The target was a methyltransferase FkbM domain-containing protein from a Rhodospirillaceae bacterium.

Target sequence: MFSQREEEQYILNYFGDTGVFLDIGAYHPEKFSNVRALYERGWVGMCVEPSPNCYPVLEEFYKDTDVEVYGCAITGHTGEIELYDSNGDALSSIDKNHVDKWTKDYGSKFDKITVPCFTLSDLLEKSKYKQFNFVSIDVENDRLGIDILKQVDLYSVGMICLECSYEHRKEVKSYMAGWKEVYSNAENIILCR

Starting binder: GKNYSEEEREILERLRRESLEFARRNGFSEQQIDGFERRYDEVVGGAKEDDELQAILYKLVREMKPLGIFERWIQKLAERLIAEYNQ

Folding the sequences together gives this model.
């Protein structure tokens, strides 16, 4: 099982052996991956990960495959953005207040770096993939995650897994009216149609 | 903060107690244990009156993310406690 919690079983039960995924905030090809089990079935798609401590691992794993890996962030603009980068342990965020809490309470360490960023539409101009069946969004910031969700063309999407705090899930479900919540935990909500 | 019911207080105290027992038995550092206790106190003490117990427990789990394996154990405990509370 590759996902952070039980996400994988809901994803695999919903989908067949072929499709196209979009994994925003991909982190690692194995650890906490919502798409690795789909890849093992024969799926292809895109992984997007801004951390230079993380995306080279994704690039090496997916090398010589039809899975595209992009070392960038998805935001509301194309350009550059500051990232508070962790040392490879899935805690990186654009939110200084959030990372300052981790440092204060747990001694977590972050480096402030500049990374390239794109709107989703601008990034898709570089990709052979334009439509997706499964979309995973995990960017360690609820507002950014929701803004990214609103950039996704849902035409071909059957299921979305969104990392989102409990208090913002009402807004997400209102935006996704007509979709069914099939799973949630402390981190993620999964919606399908 | 929130004025917890007797049942809600019992659930939260069980989460705290069992998490600390797990941490001590498994050799987590004093910094990790202190971080857990600070986040627990802030989340539990800062909850709004209309916050559901599930929302509070989910927030507790999310606030423990830097603790790695300890957070994963807490998440399993929280899910069990939510299930007990809702039956």
């Amino acid at each position: 099982m590759f996902s952070q919690r039980e996400e994988e079983q809901y994803i695999l039960n919903y989908f067949g052996d072929t499709g196209v995924f979009l994994d925003i905030g991909a982190y690692h090809p194995e650890k906490f991956s919502n798409v690795r089990a789909l890849y093992e079935r024969g799926w292809v798609g895109m992984c997007v990960e801004p951390s230079p401590n993380c995306y080279p691992v994704l690039e090496e794993f997916y090398k010589d495959t039809d899975v595209e890996v992009y070392g960038c962030a998805i935001t509301g603009h194309t350009g550059e953005i500051e990232l508070y980068d962790s040392n490879g342990d899935a805690l990186s965020s654009i939110d200084k207040n959030h990372v300052d809490k981790w440092t204060k309470d747990y001694g977590s360490k972050f480096d402030k770096i500049t990374v390239p960023c794109f709107t989703l539409s601008d990034l898709l101009e570089k990709s052979k993939y334009k439509q997706f069946n499964f979309v995973s969004i995990d960017v360690e910031n609820d507002r950014l995650g929701i803004d990214i969700l609103k950039q996704v063309d849902l035409y071909s999407v059957g299921m979305i897994c969104l990392e989102c705090s409990y208090e913002h899930r009402k807004e997400v479900k209102s935006y996704m009216a007509g979709w069914k919540e099939v799973y949630s935990n402390a981190e993620n909500i999964i919606l399908c149609r | 903060g929130k004025n917890y019911s007797e049942e809600e207080r019992e659930i939260l105290e069980r989460l705290r107690r069992e998490s600390l027992e797990f941490a001590r038995r498994n050799g987590f550092s004093e910094q990790q244990i202190d971080g857990f206790e600070r986040r627990y106190d802030e989340v539990v003490g800062g909850a709004k009156e209309d916050d559901e117990l599930q929302a509070i427990l989910y927030k507790l789990v999310r606030e423990m993310k830097p603790l790695g394996i300890f957070e994963r154990w807490i998440q399993k405990l929280a899910e069990r406690l939510i299930a007990e509370y809702n039956q």

All structures and binding changes described here were computed, not measured.

## Step 1: Positions 63, 65, 66 and 75

Glu63Arg + Lys65Leu + Pro66Ile + Gln75His sent computed binding sharply down, leaving the starting binder as the running best. No reliable complex emerged. Binder Glu63 and Lys65 had formed salt bridges with target Lys101 and Glu140, respectively, while binder Pro66 lay against target Leu91, Trp102 and Tyr106. Breaking those charge pairs while altering the binder's loop was a plausible cause.

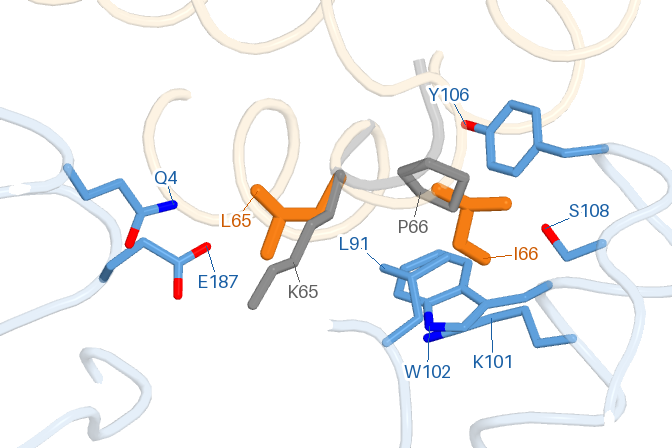
Lys65Leu and Pro66Ile overlaid on the earlier pose near target Leu91, Trp102 and Tyr106, with old side chains gray, new ones orange and target residues blue. Dashes in these pictures mark polar contacts in a single prediction; the text counts only contacts that most of the models share.

## Step 2: Positions 35, 39, 55 and 71

Gly35Ala + Arg39Ala + Ala55Glu + Glu71Arg was predicted to be severely damaging, and the binder could not be placed with confidence. Binder Arg39 had paired with target Asp105, and binder Glu71 with target Arg5. Alanine removed the first charge and arginine reversed the second, possibly turning attraction into repulsion.

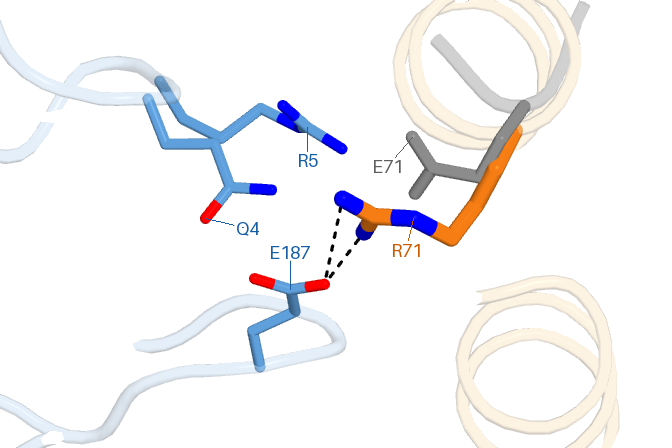
Glu71Arg beside target Gln4, Arg5 and Glu187.

## Step 3: Positions 55 and 72

With Ala55Lys + Arg72Gln, the modelled interface improved, and this became the running best. Lys55, in binder helix 3, kept alanine's contact with target Tyr166, its longer chain perhaps covering the ring better. Binder Gln72 only grazed target Gln4 and Phe32. Elsewhere, binder Arg62 gained a hydrogen bond to the target's Ala186 backbone, while binder Glu71 lost its salt bridge. Neither mutation was tested alone.

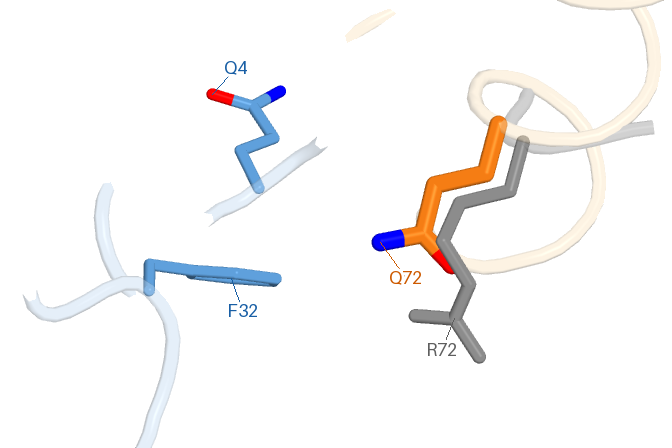
Arg72Gln near target Gln4 and Phe32.

## Step 4: Positions 31, 55, 58 and 75

Gln31Glu + Lys55Glu + Tyr58Lys + Gln75Val was expected to give a far weaker binder and was dropped, with no dependable pose. Binder Tyr58 had rested against target Tyr166, Asn185 and Ala186, a surface probably better suited to a ring than to flexible, charged lysine. Valine also could not reproduce the hydrogen bond from binder Gln75 to the target's Ala186 backbone.

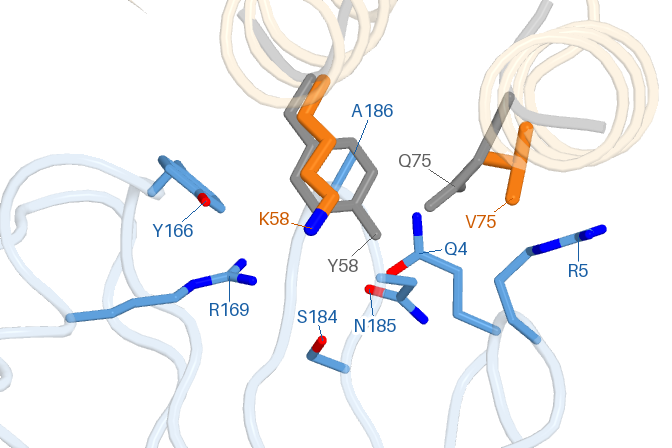
Tyr58Lys and Gln75Val overlaid on the earlier pose near target Arg5, Tyr166, Asn185 and Ala186.

## Step 5: Positions 36, 65, 76 and 79

Computed binding fell steeply with Phe36Met + Lys65Glu + Lys76Gln + Glu79Gln, so the running best stood. The new geometry was uncertain, but binder Lys65 had bridged target Glu140 and Glu187, which would likely repel a glutamate. Neutralizing binder Glu79 also ruled out its salt bridge with target Arg5.

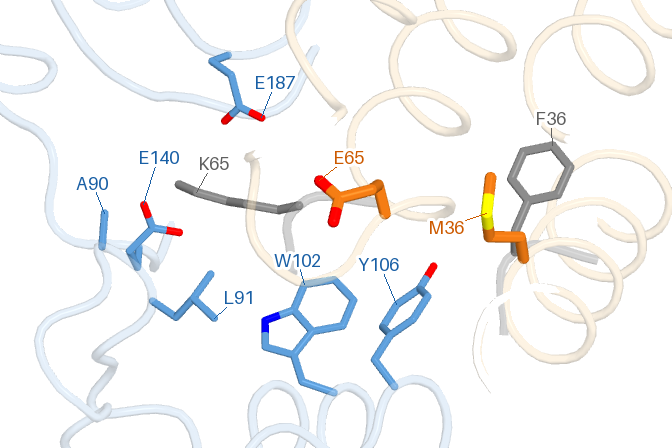
Lys65Glu and Phe36Met overlaid on the earlier pose near target Tyr106, Glu140 and Glu187.

## Step 6: Positions 63 and 75

Glu63Asp + Gln75Asn was predicted to be tolerated, without a clear gain, and was not kept. Though shorter, binder Asp63 preserved the salt bridge to target Lys101 and the main-chain hydrogen bond to target Tyr106. Binder Asn75 hydrogen-bonded to target Arg5 instead of Ala186, and binder Glu71 again paired with that arginine. Similar chemistry apparently did similar work.

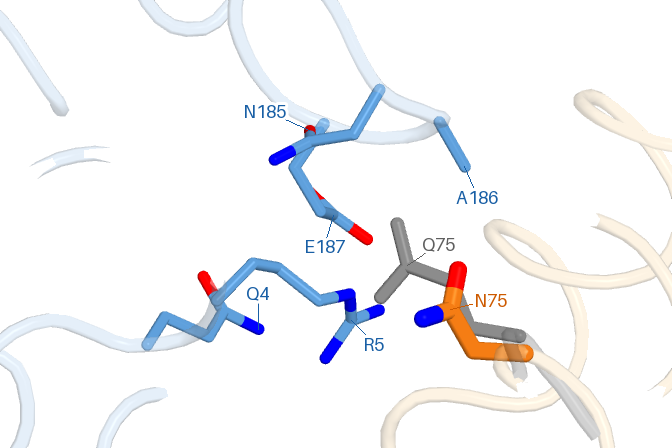
Gln75Asn among target Arg5, Asn185 and Ala186.

## Step 7: Positions 31, 38, 39 and 76

The modelled interface deteriorated badly with Gln31Tyr + Arg38Leu + Arg39Leu + Lys76Glu, which was discarded. Arg38 and Arg39, in binder helix 2, had both formed salt bridges with target Asp105. Leucines offered that carboxylate no polar partner, although without a trustworthy structure this explanation remained tentative.

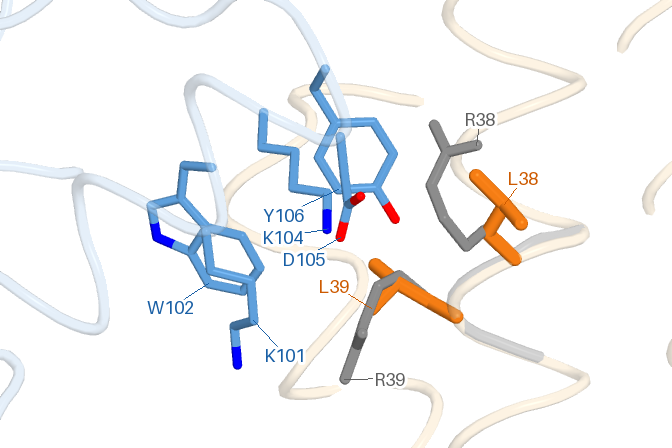
Arg38Leu and Arg39Leu overlaid on the earlier pose near target Lys101, Asp105 and Tyr106.

## Step 8: Positions 70 and 75

Phe70Leu + Gln75Asn was predicted to boost binding and joined the running best. Binder Asn75 and Glu71 engaged target Arg5 as in step 6, while position 70 in binder helix 4 had no consistent target contact before or after. The contacts did not explain the different outcome; leucine may have subtly altered the binder's own packing.

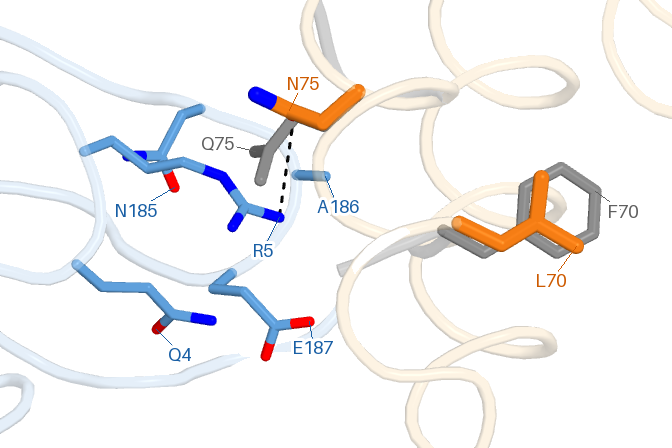
Gln75Asn and Phe70Leu with target Arg5, Asn185 and Ala186.

## Step 9: Positions 39, 68, 74 and 79

Computed binding went up with Arg39Lys + Gly68Met + Ile74Leu + Glu79Asn, and all four were carried forward. Binder Lys39 kept the salt bridge to target Asp105 without arginine's close approach to positively charged target Lys101. In binder helix 4, Met68 reached target Phe32, adding nonpolar contact that glycine had lacked. Binder Asn79 hydrogen-bonded to the target's Ser184 backbone and settled against target Asn185, whereas binder Leu74 stayed off the interface.

Together, these gains apparently outweighed losing the salt bridges of binder Arg38 and Glu71, though no single mutation could be credited.

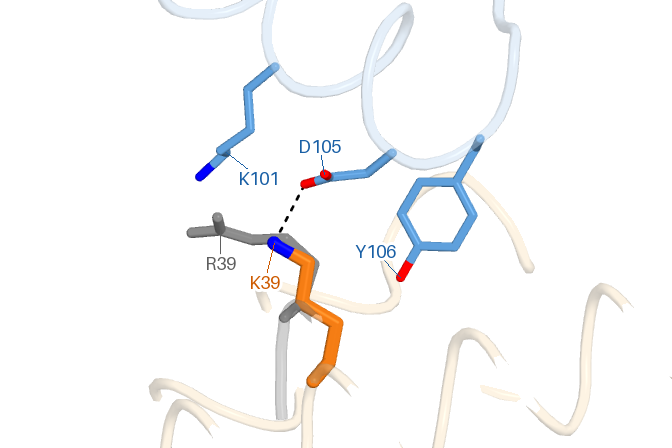
Arg39Lys beside target Lys101, Asp105 and Tyr106.

## Step 10: Positions 62, 66, 68 and 76

Arg62Trp + Pro66Met + Met68Asn + Lys76Val was predicted to diminish binding greatly and was rejected, yielding no credible complex. Binder Arg62 had paired with target Glu163 and Glu187, which neutral tryptophan could not do. Disturbing the nonpolar contacts of binder Pro66 and Met68 may have compounded the loss.

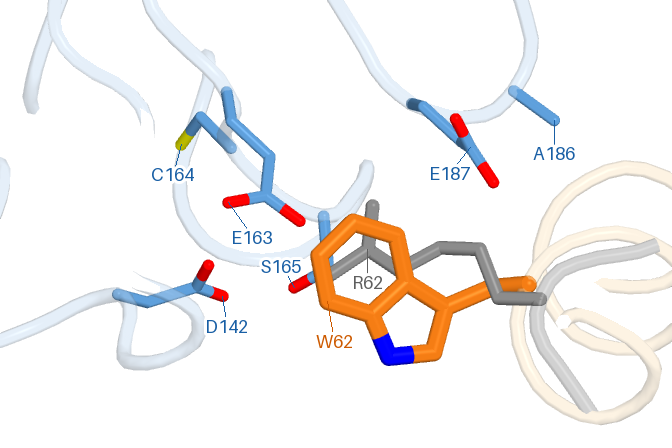
Arg62Trp near target Glu163, Ser165 and Glu187.

## Step 11: Positions 65 and 75

Lys65Pro + Asn75Val was expected to bind far more weakly than the running best, and its placement was unreliable. Proline removed the charge facing target Glu140 and Glu187 and may have distorted the binder's loop. Valine lacked the amide through which binder Asn75 had by then hydrogen-bonded to the target's Ala186 backbone.

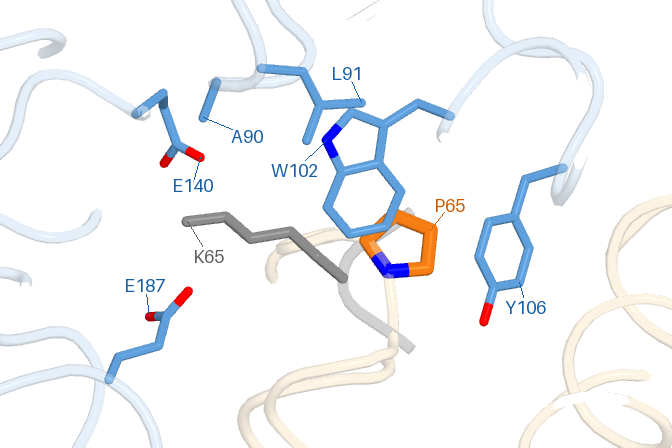
Lys65Pro among target Leu91, Trp102, Glu140 and Glu187.

## Step 12: Positions 63 and 75

Glu63Pro + Asn75Val caused a large drop in computed binding and was set aside, with no convincing bound structure. Proline could not pair with target Lys101 and might have bent the end of binder helix 3, whose backbone hydrogen-bonded to target Tyr106. Since step 11 shared Asn75Val, that mutation could also have driven both losses.

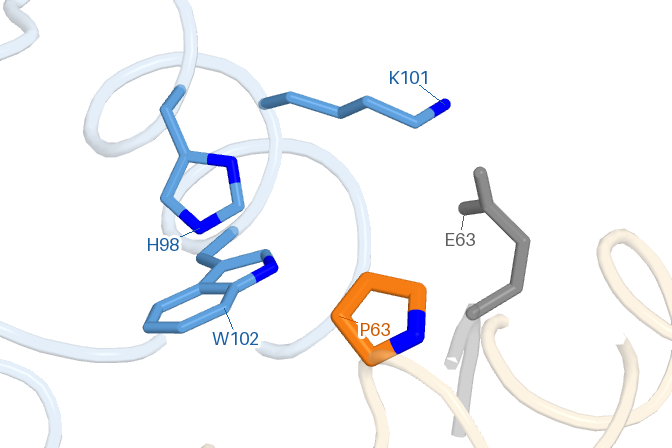
Glu63Pro near target His98, Lys101 and Trp102.

## Step 13: Positions 63 and 65

Glu63Gln + Lys65Arg left computed binding essentially unchanged, so the running best stayed. Binder Gln63 kept its backbone hydrogen bond but lost both the attraction to target Lys101 and the like-charge encounter with target Asp105. Binder Arg65 retained contact with target Leu91, Trp102 and Glu140, trading the target Glu187 salt bridge for a hydrogen bond to the target's Ala90 backbone. These exchanges may have cancelled out.

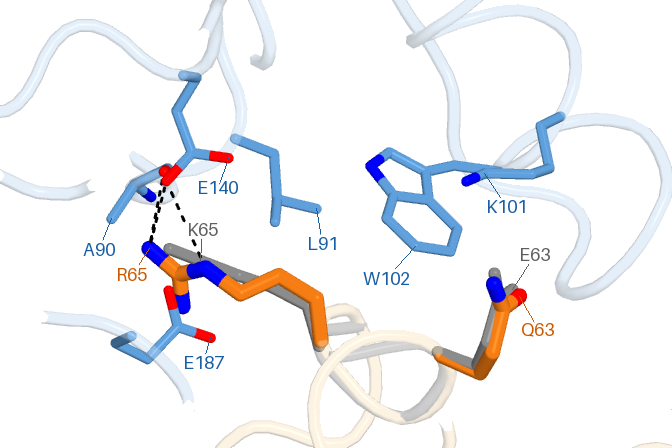
Lys65Arg and Glu63Gln with target Ala90, Lys101, Glu140 and Glu187.

## Step 14: Positions 62 and 76

With Arg62Trp + Lys76Leu, the modelled interface deteriorated, and neither mutation was kept. Binder Trp62 fitted against target Glu163, Cys164, Ser165 and Glu187, but without arginine's salt bridges and hydrogen bonds, suggesting that bulk was a poor substitute for charge. Binder Leu76 may also have contributed, touching target Glu6 but no longer Phe2 or Ser3.

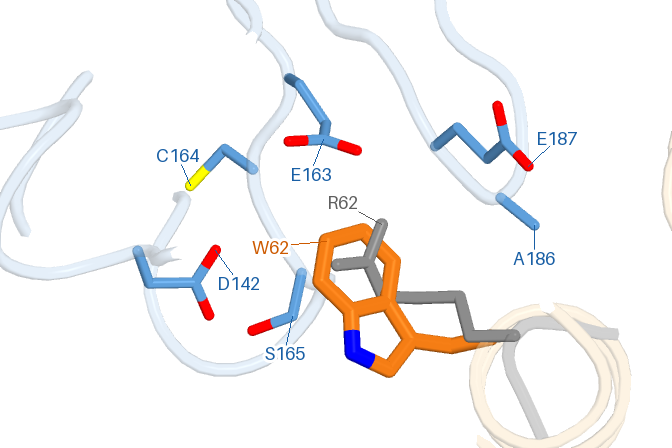
Arg62Trp with target Glu163, Cys164, Ser165 and Glu187.

## Step 15: Positions 63, 66, 72 and 76

Glu63Asn + Pro66Phe + Gln72Val + Lys76Tyr was predicted to be highly damaging and was not retained. No firm pose was found, but phenylalanine may have crowded the site that compact binder Pro66 had occupied against target Leu91, Trp102 and Tyr106. Charge loss at binder position 63 seemed a less likely cause, given step 13.

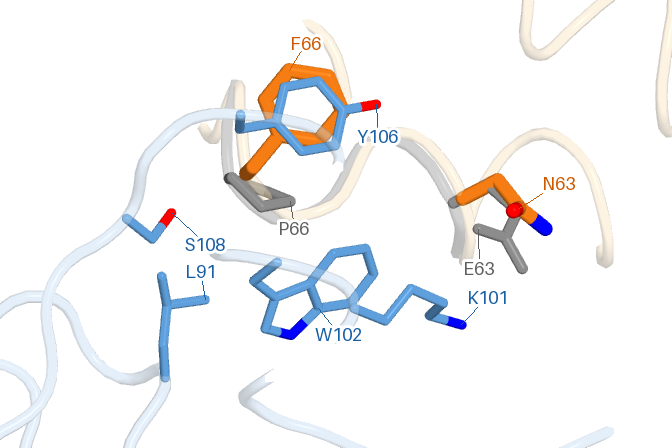
Pro66Phe and Glu63Asn overlaid on the earlier pose near target Leu91, Lys101, Trp102 and Tyr106.

## What the predictions favored

The overall best came from step 9 and was expected to be a far stronger binder than the start. It carried Arg39Lys + Ala55Lys + Gly68Met + Phe70Leu + Arg72Gln + Ile74Leu + Gln75Asn + Glu79Asn.

Final binder: GKNYSEEEREILERLRRESLEFARRNGFSEQQIDGFERKYDEVVGGAKEDDELQKILYKLVREMKPLMILEQWLNKLANRLIAEYNQ

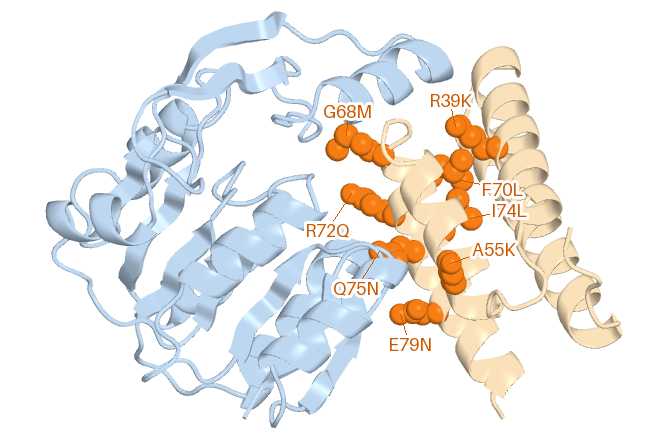
The final complex, with the target pale blue, the binder pale orange and side chains differing from the start as orange spheres.

Because mutations always came in groups, preferences at single positions remained inferences. The predictions favored positive binder side chains facing the target's acids: arginine at 62 for Glu163 and Glu187, lysine or arginine at 65 for Glu140, and lysine at 39 for Asp105.

They also favored covering the target's aromatic rings, with binder Lys55 and Tyr58 on target Tyr166, binder Pro66 on target Trp102 and Tyr106, and binder Met68 on target Phe32. Asparagines at binder positions 75 and 79 suited the target backbone at Ala186 and Ser184, while binder position 63 accepted glutamate, aspartate or glutamine.

On the binder, the predictions argued against removing positive charge at 39, 62 or 65, introducing proline at 63 or 65, enlarging Pro66, or placing glutamate at 55 or valine at 75.